The target was a 4a-hydroxytetrahydrobiopterin dehydratase from Pseudomonadota.

Target sequence: MNDDFQGWERRDKPPTLFRRFAFAQYAQTRAFLDALSALSEEIQRHPQNINFGTTYVNITIGAVDDTALSAEDEQFAGRIAALAERGE

Starting nanobody, numbered sequentially along the chain: QVQLVESGGGLVQAGGSLRLSCAVSGRTSDIAFTGWFRQAPGKEREFVAGIIVLIGMKYVADSAKGRFTISRDNAKNSVYLQMDSLKPEDTALYYCAASLSSWVDIETLGGEMDYWGQGTQVTVSS

Every structure and every verdict on binding here came from computation rather than measurement.

The first variant changed the binder's Leu54 to Trp and Met57 to His, and predicted binding went down sharply. In the starting design, which remained the template, these CDR2 residues lay against a target helix, Leu54 at Arg30 and Met57 across Leu36, Ser37 and Ser40. The variant could not be placed reliably. Rigid rings may have fitted less well than flexible aliphatic chains, though neither substitution could be blamed individually.

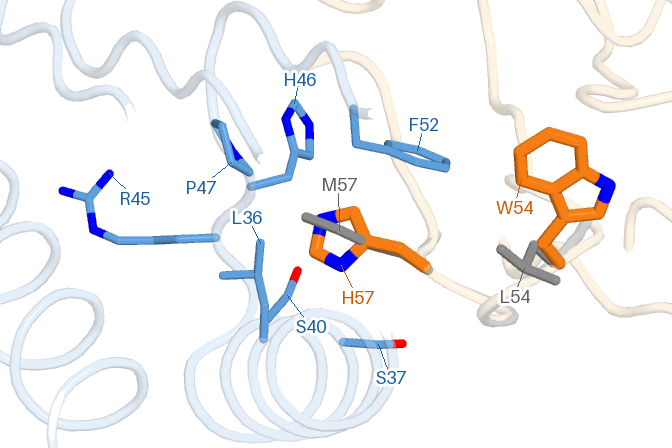
Leu54 to Trp and Met57 to His overlaid on the template pose, with old side chains gray, new ones orange and target residues, including Leu36, Ser37 and Phe52, blue. Each close-up shows one of several predicted models, with close polar atoms joined by dashes; the discussion ignores those that don't recur across predictions.

Changing Tyr59 to Arg and Trp103 to Arg greatly decreased the binder's predicted affinity. Tyr59 in CDR2 had rested on target His46 and Pro47, hydrogen bonding to the proline's backbone, while Trp103 in CDR3 had covered target Asn51. With both aromatic rings exchanged for positive charges, no dependable pose emerged.

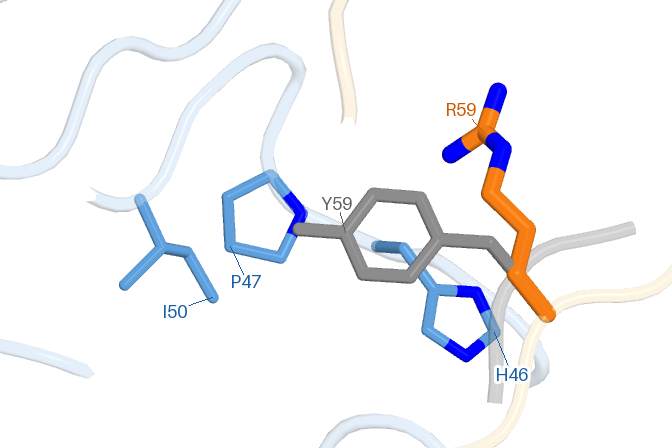
Tyr59 to Arg beside target His46, Pro47 and Ile50.

Modelled affinity following Leu54 to Thr and Val104 to Pro turned out far lower. Val104 had paired backbone to backbone with Ile50 in a target strand. Proline lacks an amide hydrogen and suits such pairing poorly, a plausible cause, although the pose was uncertain and the threonine may also have contributed.

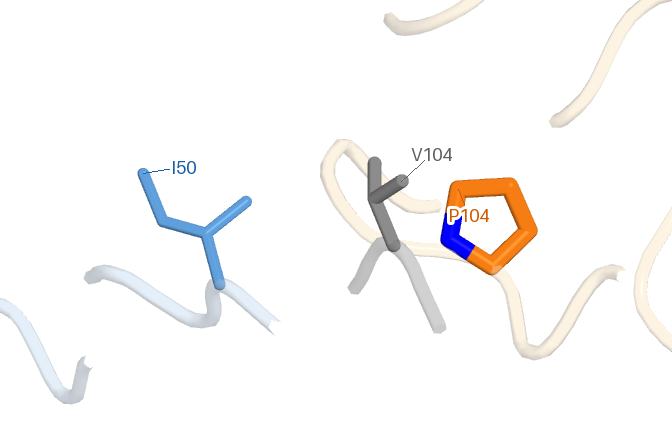
Val104 to Pro overlaid on the template pose at target Ile50.

Predicted engagement of the target waned with Ile106 to Thr. The main chain of Ile106 had hydrogen bonded to that of target Gln48, continuing the strand pairing. Threonine can make the same bond, and with no trustworthy pose the contacts did not explain the loss.

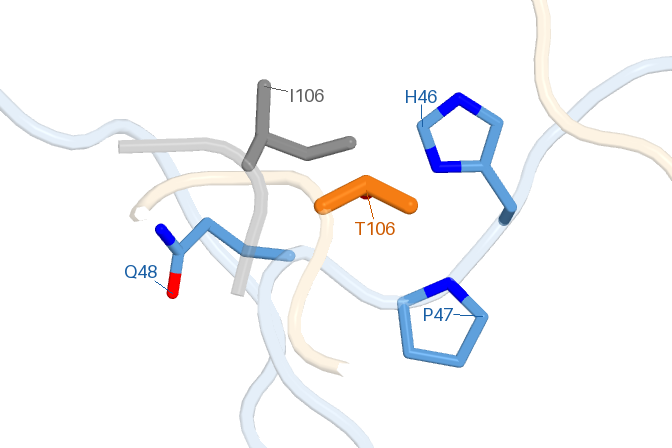
Ile106 to Thr overlaid on the template pose near target His46, Pro47 and Gln48.

With Tyr59 to Asn alone, computed binding went down steeply. The variant had no convincing placement. Asparagine can donate a hydrogen bond, but it was probably too short to reach the backbone of target Pro47, and it offered no ring to lay against target His46.

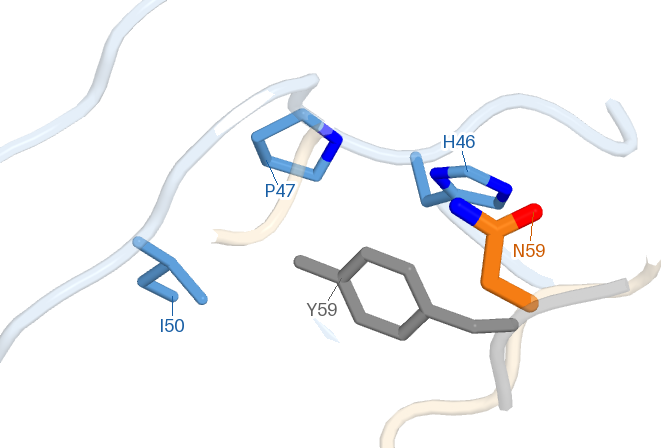
Tyr59 to Asn overlaid on the template pose near target His46, Pro47 and Ile50.

Within the binder, the Glu107 to Trp change decreased predicted affinity. Glu107 had touched Val64 in a target loop. The new pose was unreliable, which suggested that this hydrophobic neighbour offered no ready pocket for an indole.

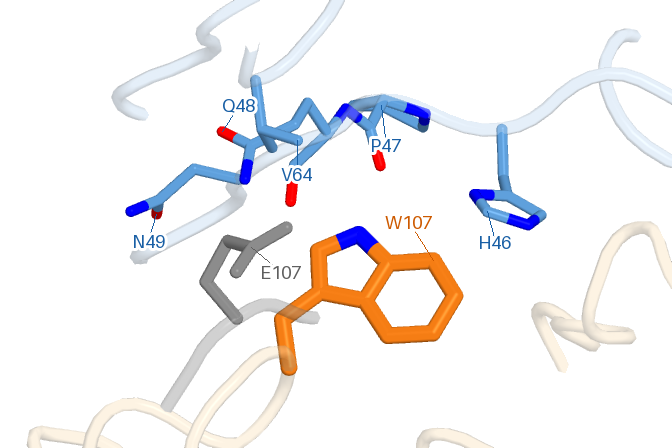
Glu107 to Trp overlaid on the template pose near target Gln48 and Val64.

After Gly56 to Arg and Trp103 to Glu, predicted affinity turned out higher, and this variant became the template. Arg56 only grazed target Ser37, as the glycine had, and Glu103 took over the tryptophan's contact with target Asn51. A polar side chain may have suited that polar stretch of strand better, but the contacts hardly changed and could not assign the gain to either substitution.

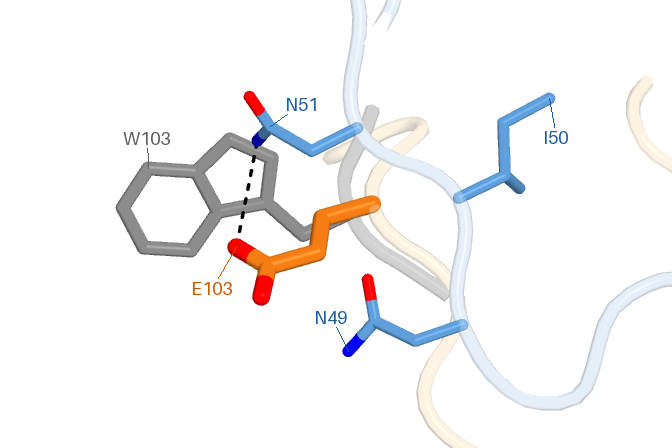
Trp103 to Glu against target Asn49, Ile50 and Asn51.

In the variant combining Ile106 to Thr and Glu107 to Lys, modelled engagement intensified, and both were carried forward. Thr106 gave up packing on target His46 but kept the main-chain pairing with target Gln48, nestled against that residue and bonded its hydroxyl to the same backbone. Where Glu107 had made only glancing contacts, Lys107 lay along target Gln48 and formed a salt bridge with target Asp66. Glu103 also gained a hydrogen bond to target Asn49. Since the threonine alone had hurt the starting design, either the lysine outweighed it or its value depended on its neighbours.

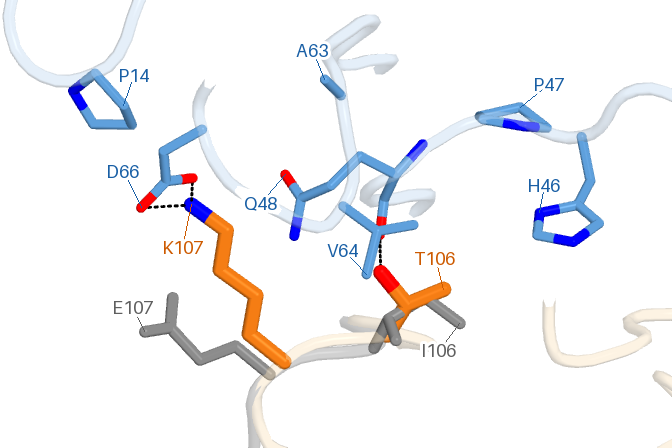
Ile106 to Thr and Glu107 to Lys among target His46, Gln48, Val64 and Asp66.

On changing Leu54 to Ile and Tyr59 to Arg, predicted binding dropped a long way. No reliable pose remained to show what became of the contacts with target Arg30, His46 and Pro47. The result fitted a need for the tyrosine, although the isoleucine could have shared the blame.

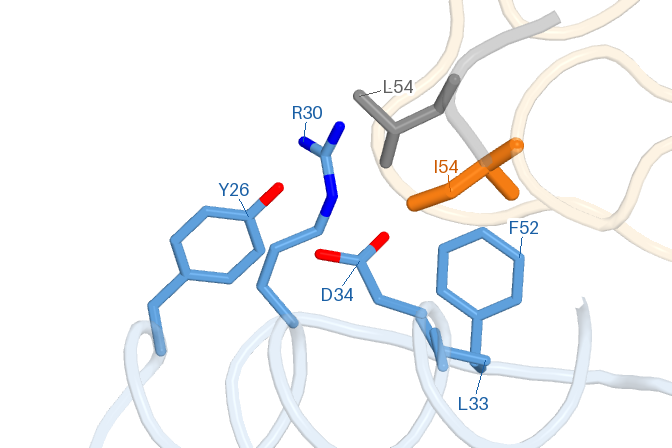
Leu54 to Ile near target Tyr26, Arg30, Leu33 and Phe52.

Changing Thr106 back to Ile together with Lys107 to Arg decreased the expected affinity. Ile106 retained the backbone pairing and touched target His46, Gln48 and Val64, but had no hydroxyl to bond with. Arg107 settled on target Val64 without bridging to Asp66, so positive charge alone apparently did not secure that interaction. Hydrogen bonds from Glu103 to target Asn49 and from Asp105 to target Gln48 also disappeared.

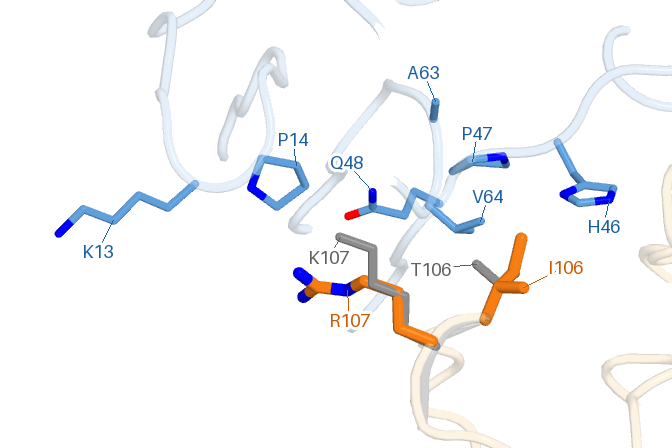
Thr106 to Ile and Lys107 to Arg near target His46, Gln48 and Val64.

Computed affinity following Leu54 to Ile and Asp105 to Asn came out much lower. Ile54 kept the backbone hydrogen bond to target Arg30 but shifted its packing to target Phe52. Asn105 still touched target Asn49, yet lost the aspartate's hydrogen bonds to it and to target Gln48. The binder's Met57, Tyr59 and Glu103 shed contacts too. The missing carboxylate was a likely cause, though it was not tested separately here.

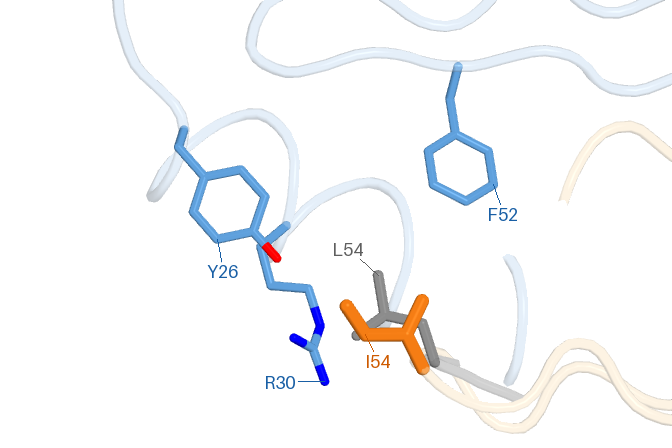
Leu54 to Ile with target Tyr26, Arg30 and Phe52.

Predicted engagement by the Asp105 to Arg variant waned severely. A short acid that accepted hydrogen bonds from the amides of target Gln48 and Asn49 had become a long cation, presumably unable to fill that role, and the complex could not be modelled with confidence.

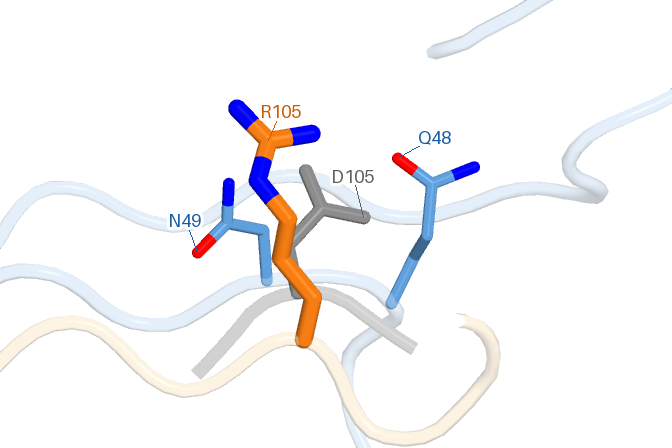
Asp105 to Arg beside target Gln48 and Asn49.

With Ile55 to Asn and Glu103 to Ile, modelled binding went far down. Ile55 had sat against Leu33 and Ser37 on the target helix, and Glu103 had hydrogen bonded to target Asn49. The pair put a polar group on a partly greasy patch and a greasy group on a polar one. Either mismatch could have accounted for the lack of a credible pose.

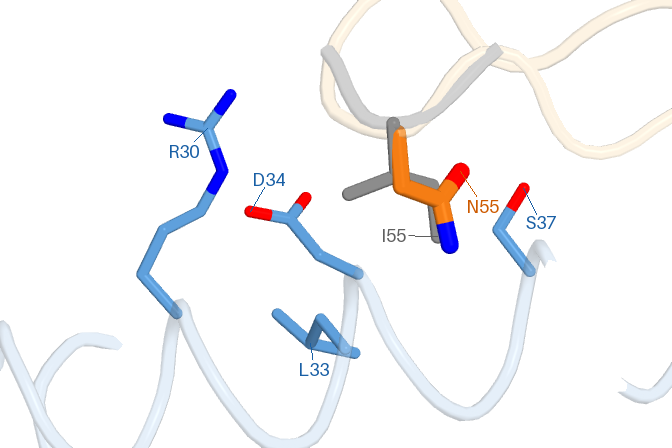
Ile55 to Asn overlaid on the template pose near target Arg30, Leu33, Asp34 and Ser37.

The Ser102 to His change increased the binder's predicted affinity and was taken into the template. Serine had used its hydroxyl to reach the backbone of target Phe52. Histidine still leaned on that residue but bonded to it main chain to main chain, while Thr106 gained a hydrogen bond to the side chain of target Gln48. The benefit probably came from extending the pairing between CDR3 and the target strand.

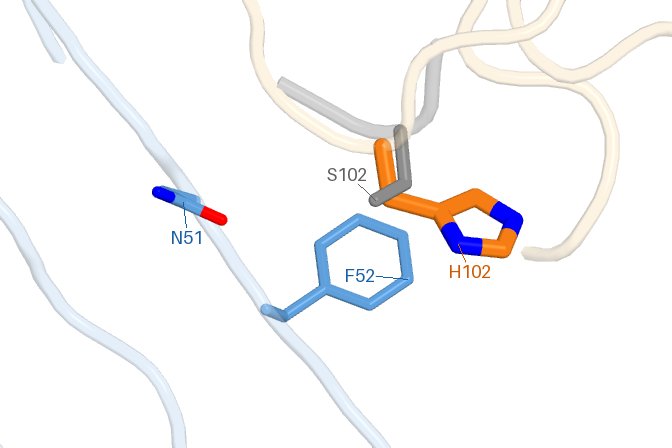
Ser102 to His beside target Asn51 and Phe52.

Affinity following Tyr59 to Ser was predicted to be far lower. Serine kept a hydroxyl but presumably could not carry it out to the backbone of target Pro47 or cover target His46. As with the other replacements of this tyrosine, the binder's placement became doubtful.

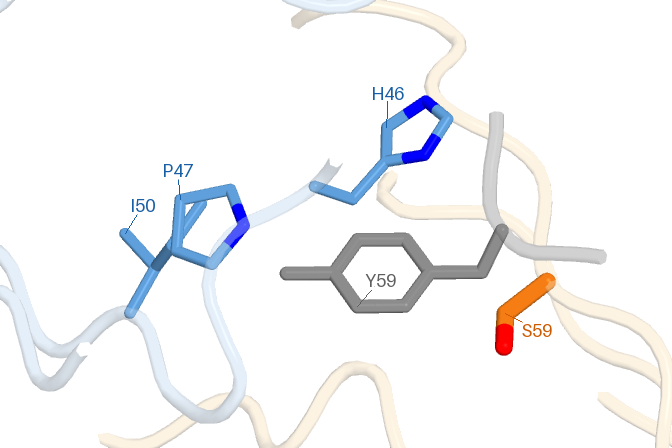
Tyr59 to Ser near target His46, Pro47 and Ile50.

Computed engagement by the Glu103 to Ala variant fell away sharply. Alanine still touched target Asn51 but could not hydrogen bond to target Asn49. His102 also lost its main-chain bond to target Phe52, and Thr106 loosened its hold on target Gln48, suggesting that the glutamate helped seat the whole segment.

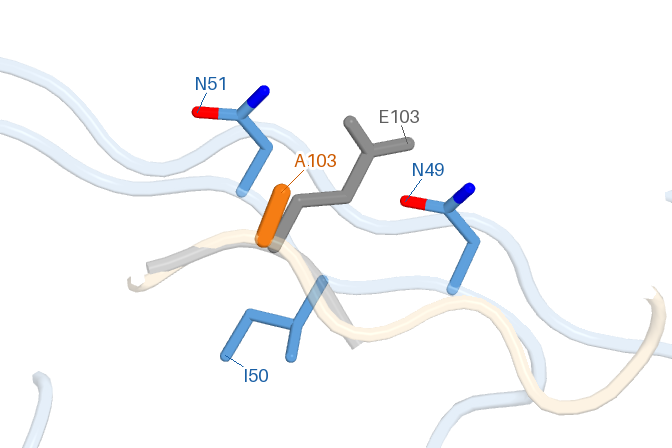
Glu103 to Ala against target Asn49, Ile50 and Asn51.

For Asp105 to Gln, predicted binding went down heavily. The longer, neutral side chain merely brushed target Asn49 and made none of the aspartate's hydrogen bonds, and the binder's Ile55, His102 and Thr106 lost contacts as well. Taken with the asparagine and arginine variants, this pointed to a need for a short carboxylate.

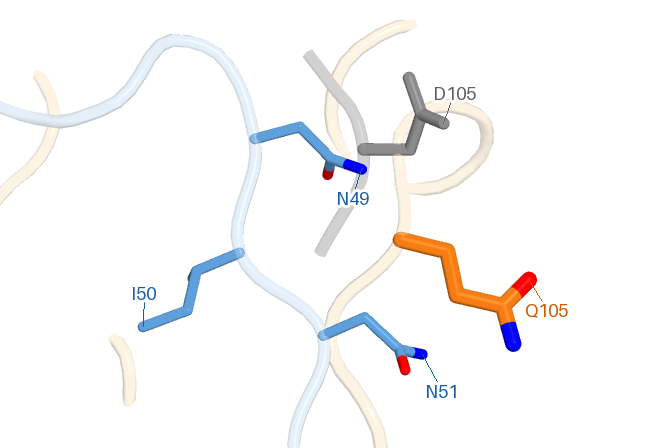
Asp105 to Gln near target Asn49, Ile50 and Asn51, with the template overlaid on the variant's pose.

Returning Arg56 to Gly while changing Glu103 to Tyr greatly decreased modelled affinity. Position 56 remained at the fringe of target Ser37, and the backbone of Met57 regained a hydrogen bond to that serine. Tyr103 looked adequate locally, bonding to target Asn49 and lying across it and Asn51. However, His102 lost its pairing with target Phe52, and Asp105 and Thr106 lost hydrogen bonds to target Gln48, perhaps because the ring displaced the segment.

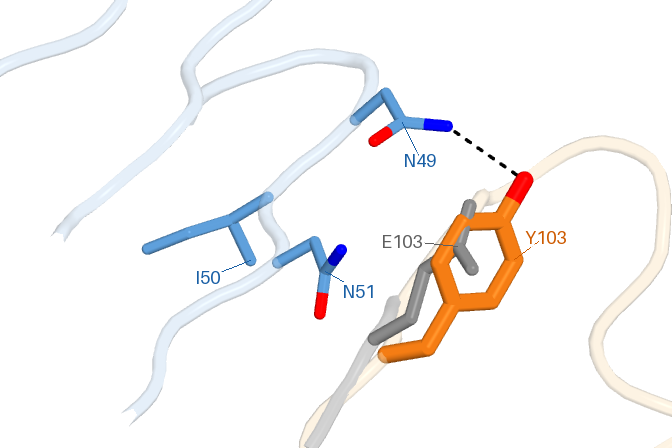
Glu103 to Tyr against target Asn49, Ile50 and Asn51.

Predicted affinity after His102 to Ser and Glu103 to Tyr turned out far lower. Ser102 again reached the backbone of target Phe52 through its side chain, and Tyr103 again bonded to target Asn49, while Asp105 and Thr106 lost hydrogen bonds to target Gln48. Similar losses in both tyrosine variants cast suspicion on the ring, although neither isolated it.

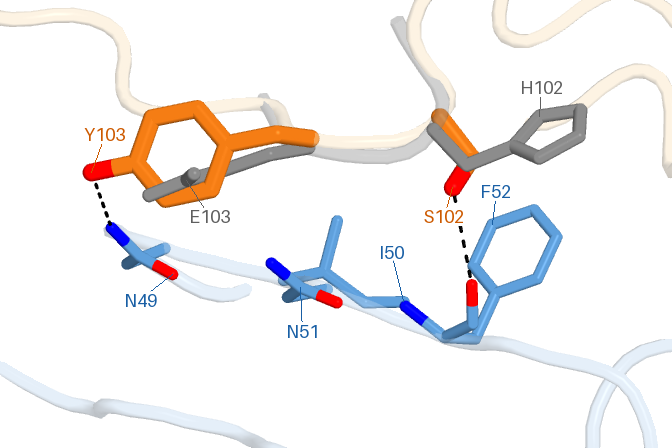
His102 to Ser and Glu103 to Tyr along target Asn49, Ile50, Asn51 and Phe52.

The best design overall carried Gly56 to Arg, Ser102 to His, Trp103 to Glu, Ile106 to Thr and Glu107 to Lys. It was predicted to bind far better than the starting nanobody, with a confidently modelled interface.

Final sequence: QVQLVESGGGLVQAGGSLRLSCAVSGRTSDIAFTGWFRQAPGKEREFVAGIIVLIRMKYVADSAKGRFTISRDNAKNSVYLQMDSLKPEDTALYYCAASLSHEVDTKTLGGEMDYWGQGTQVTVSS

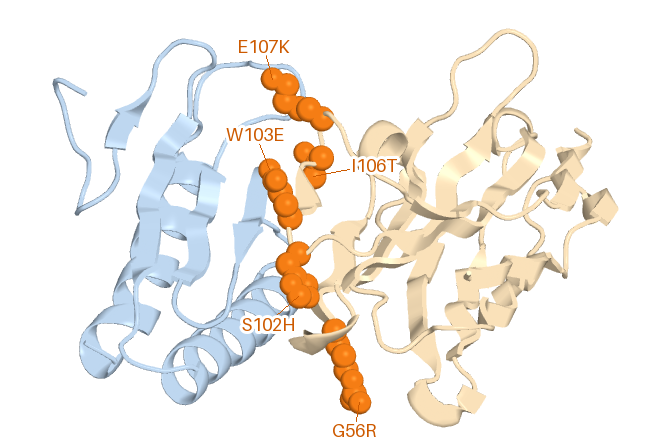
The final complex, with the target pale blue, the binder pale orange and side chains that differ from the start as orange spheres.

The predictions favored a binder whose CDR3 ran along the target strand, with positions 102, 104 and 106 pairing through their backbones with target Phe52, Ile50 and Gln48. Histidine at 102 and valine at 104 suited this arrangement. Between them, the preferred side chains were acids matched to the target's amides, glutamate at 103 for Asn49 and aspartate at 105 for Gln48 and Asn49. Threonine at 106 was favored only in company with lysine at 107, which reached target Asp66.

In CDR2, the predictions favored keeping the aliphatic Leu54, Ile55 and Met57 against the target helix, although these were only ever changed alongside other residues. The evidence was firmer for Tyr59, whose ring and hydroxyl met target His46 and Pro47. Arg56 made little contact, and the binder's Ile52, resting on target Phe52, went untested. The changes to avoid were shortening Tyr59, removing either acid at 103 or 105, putting tryptophan at 107 and, probably, introducing proline into the paired strand.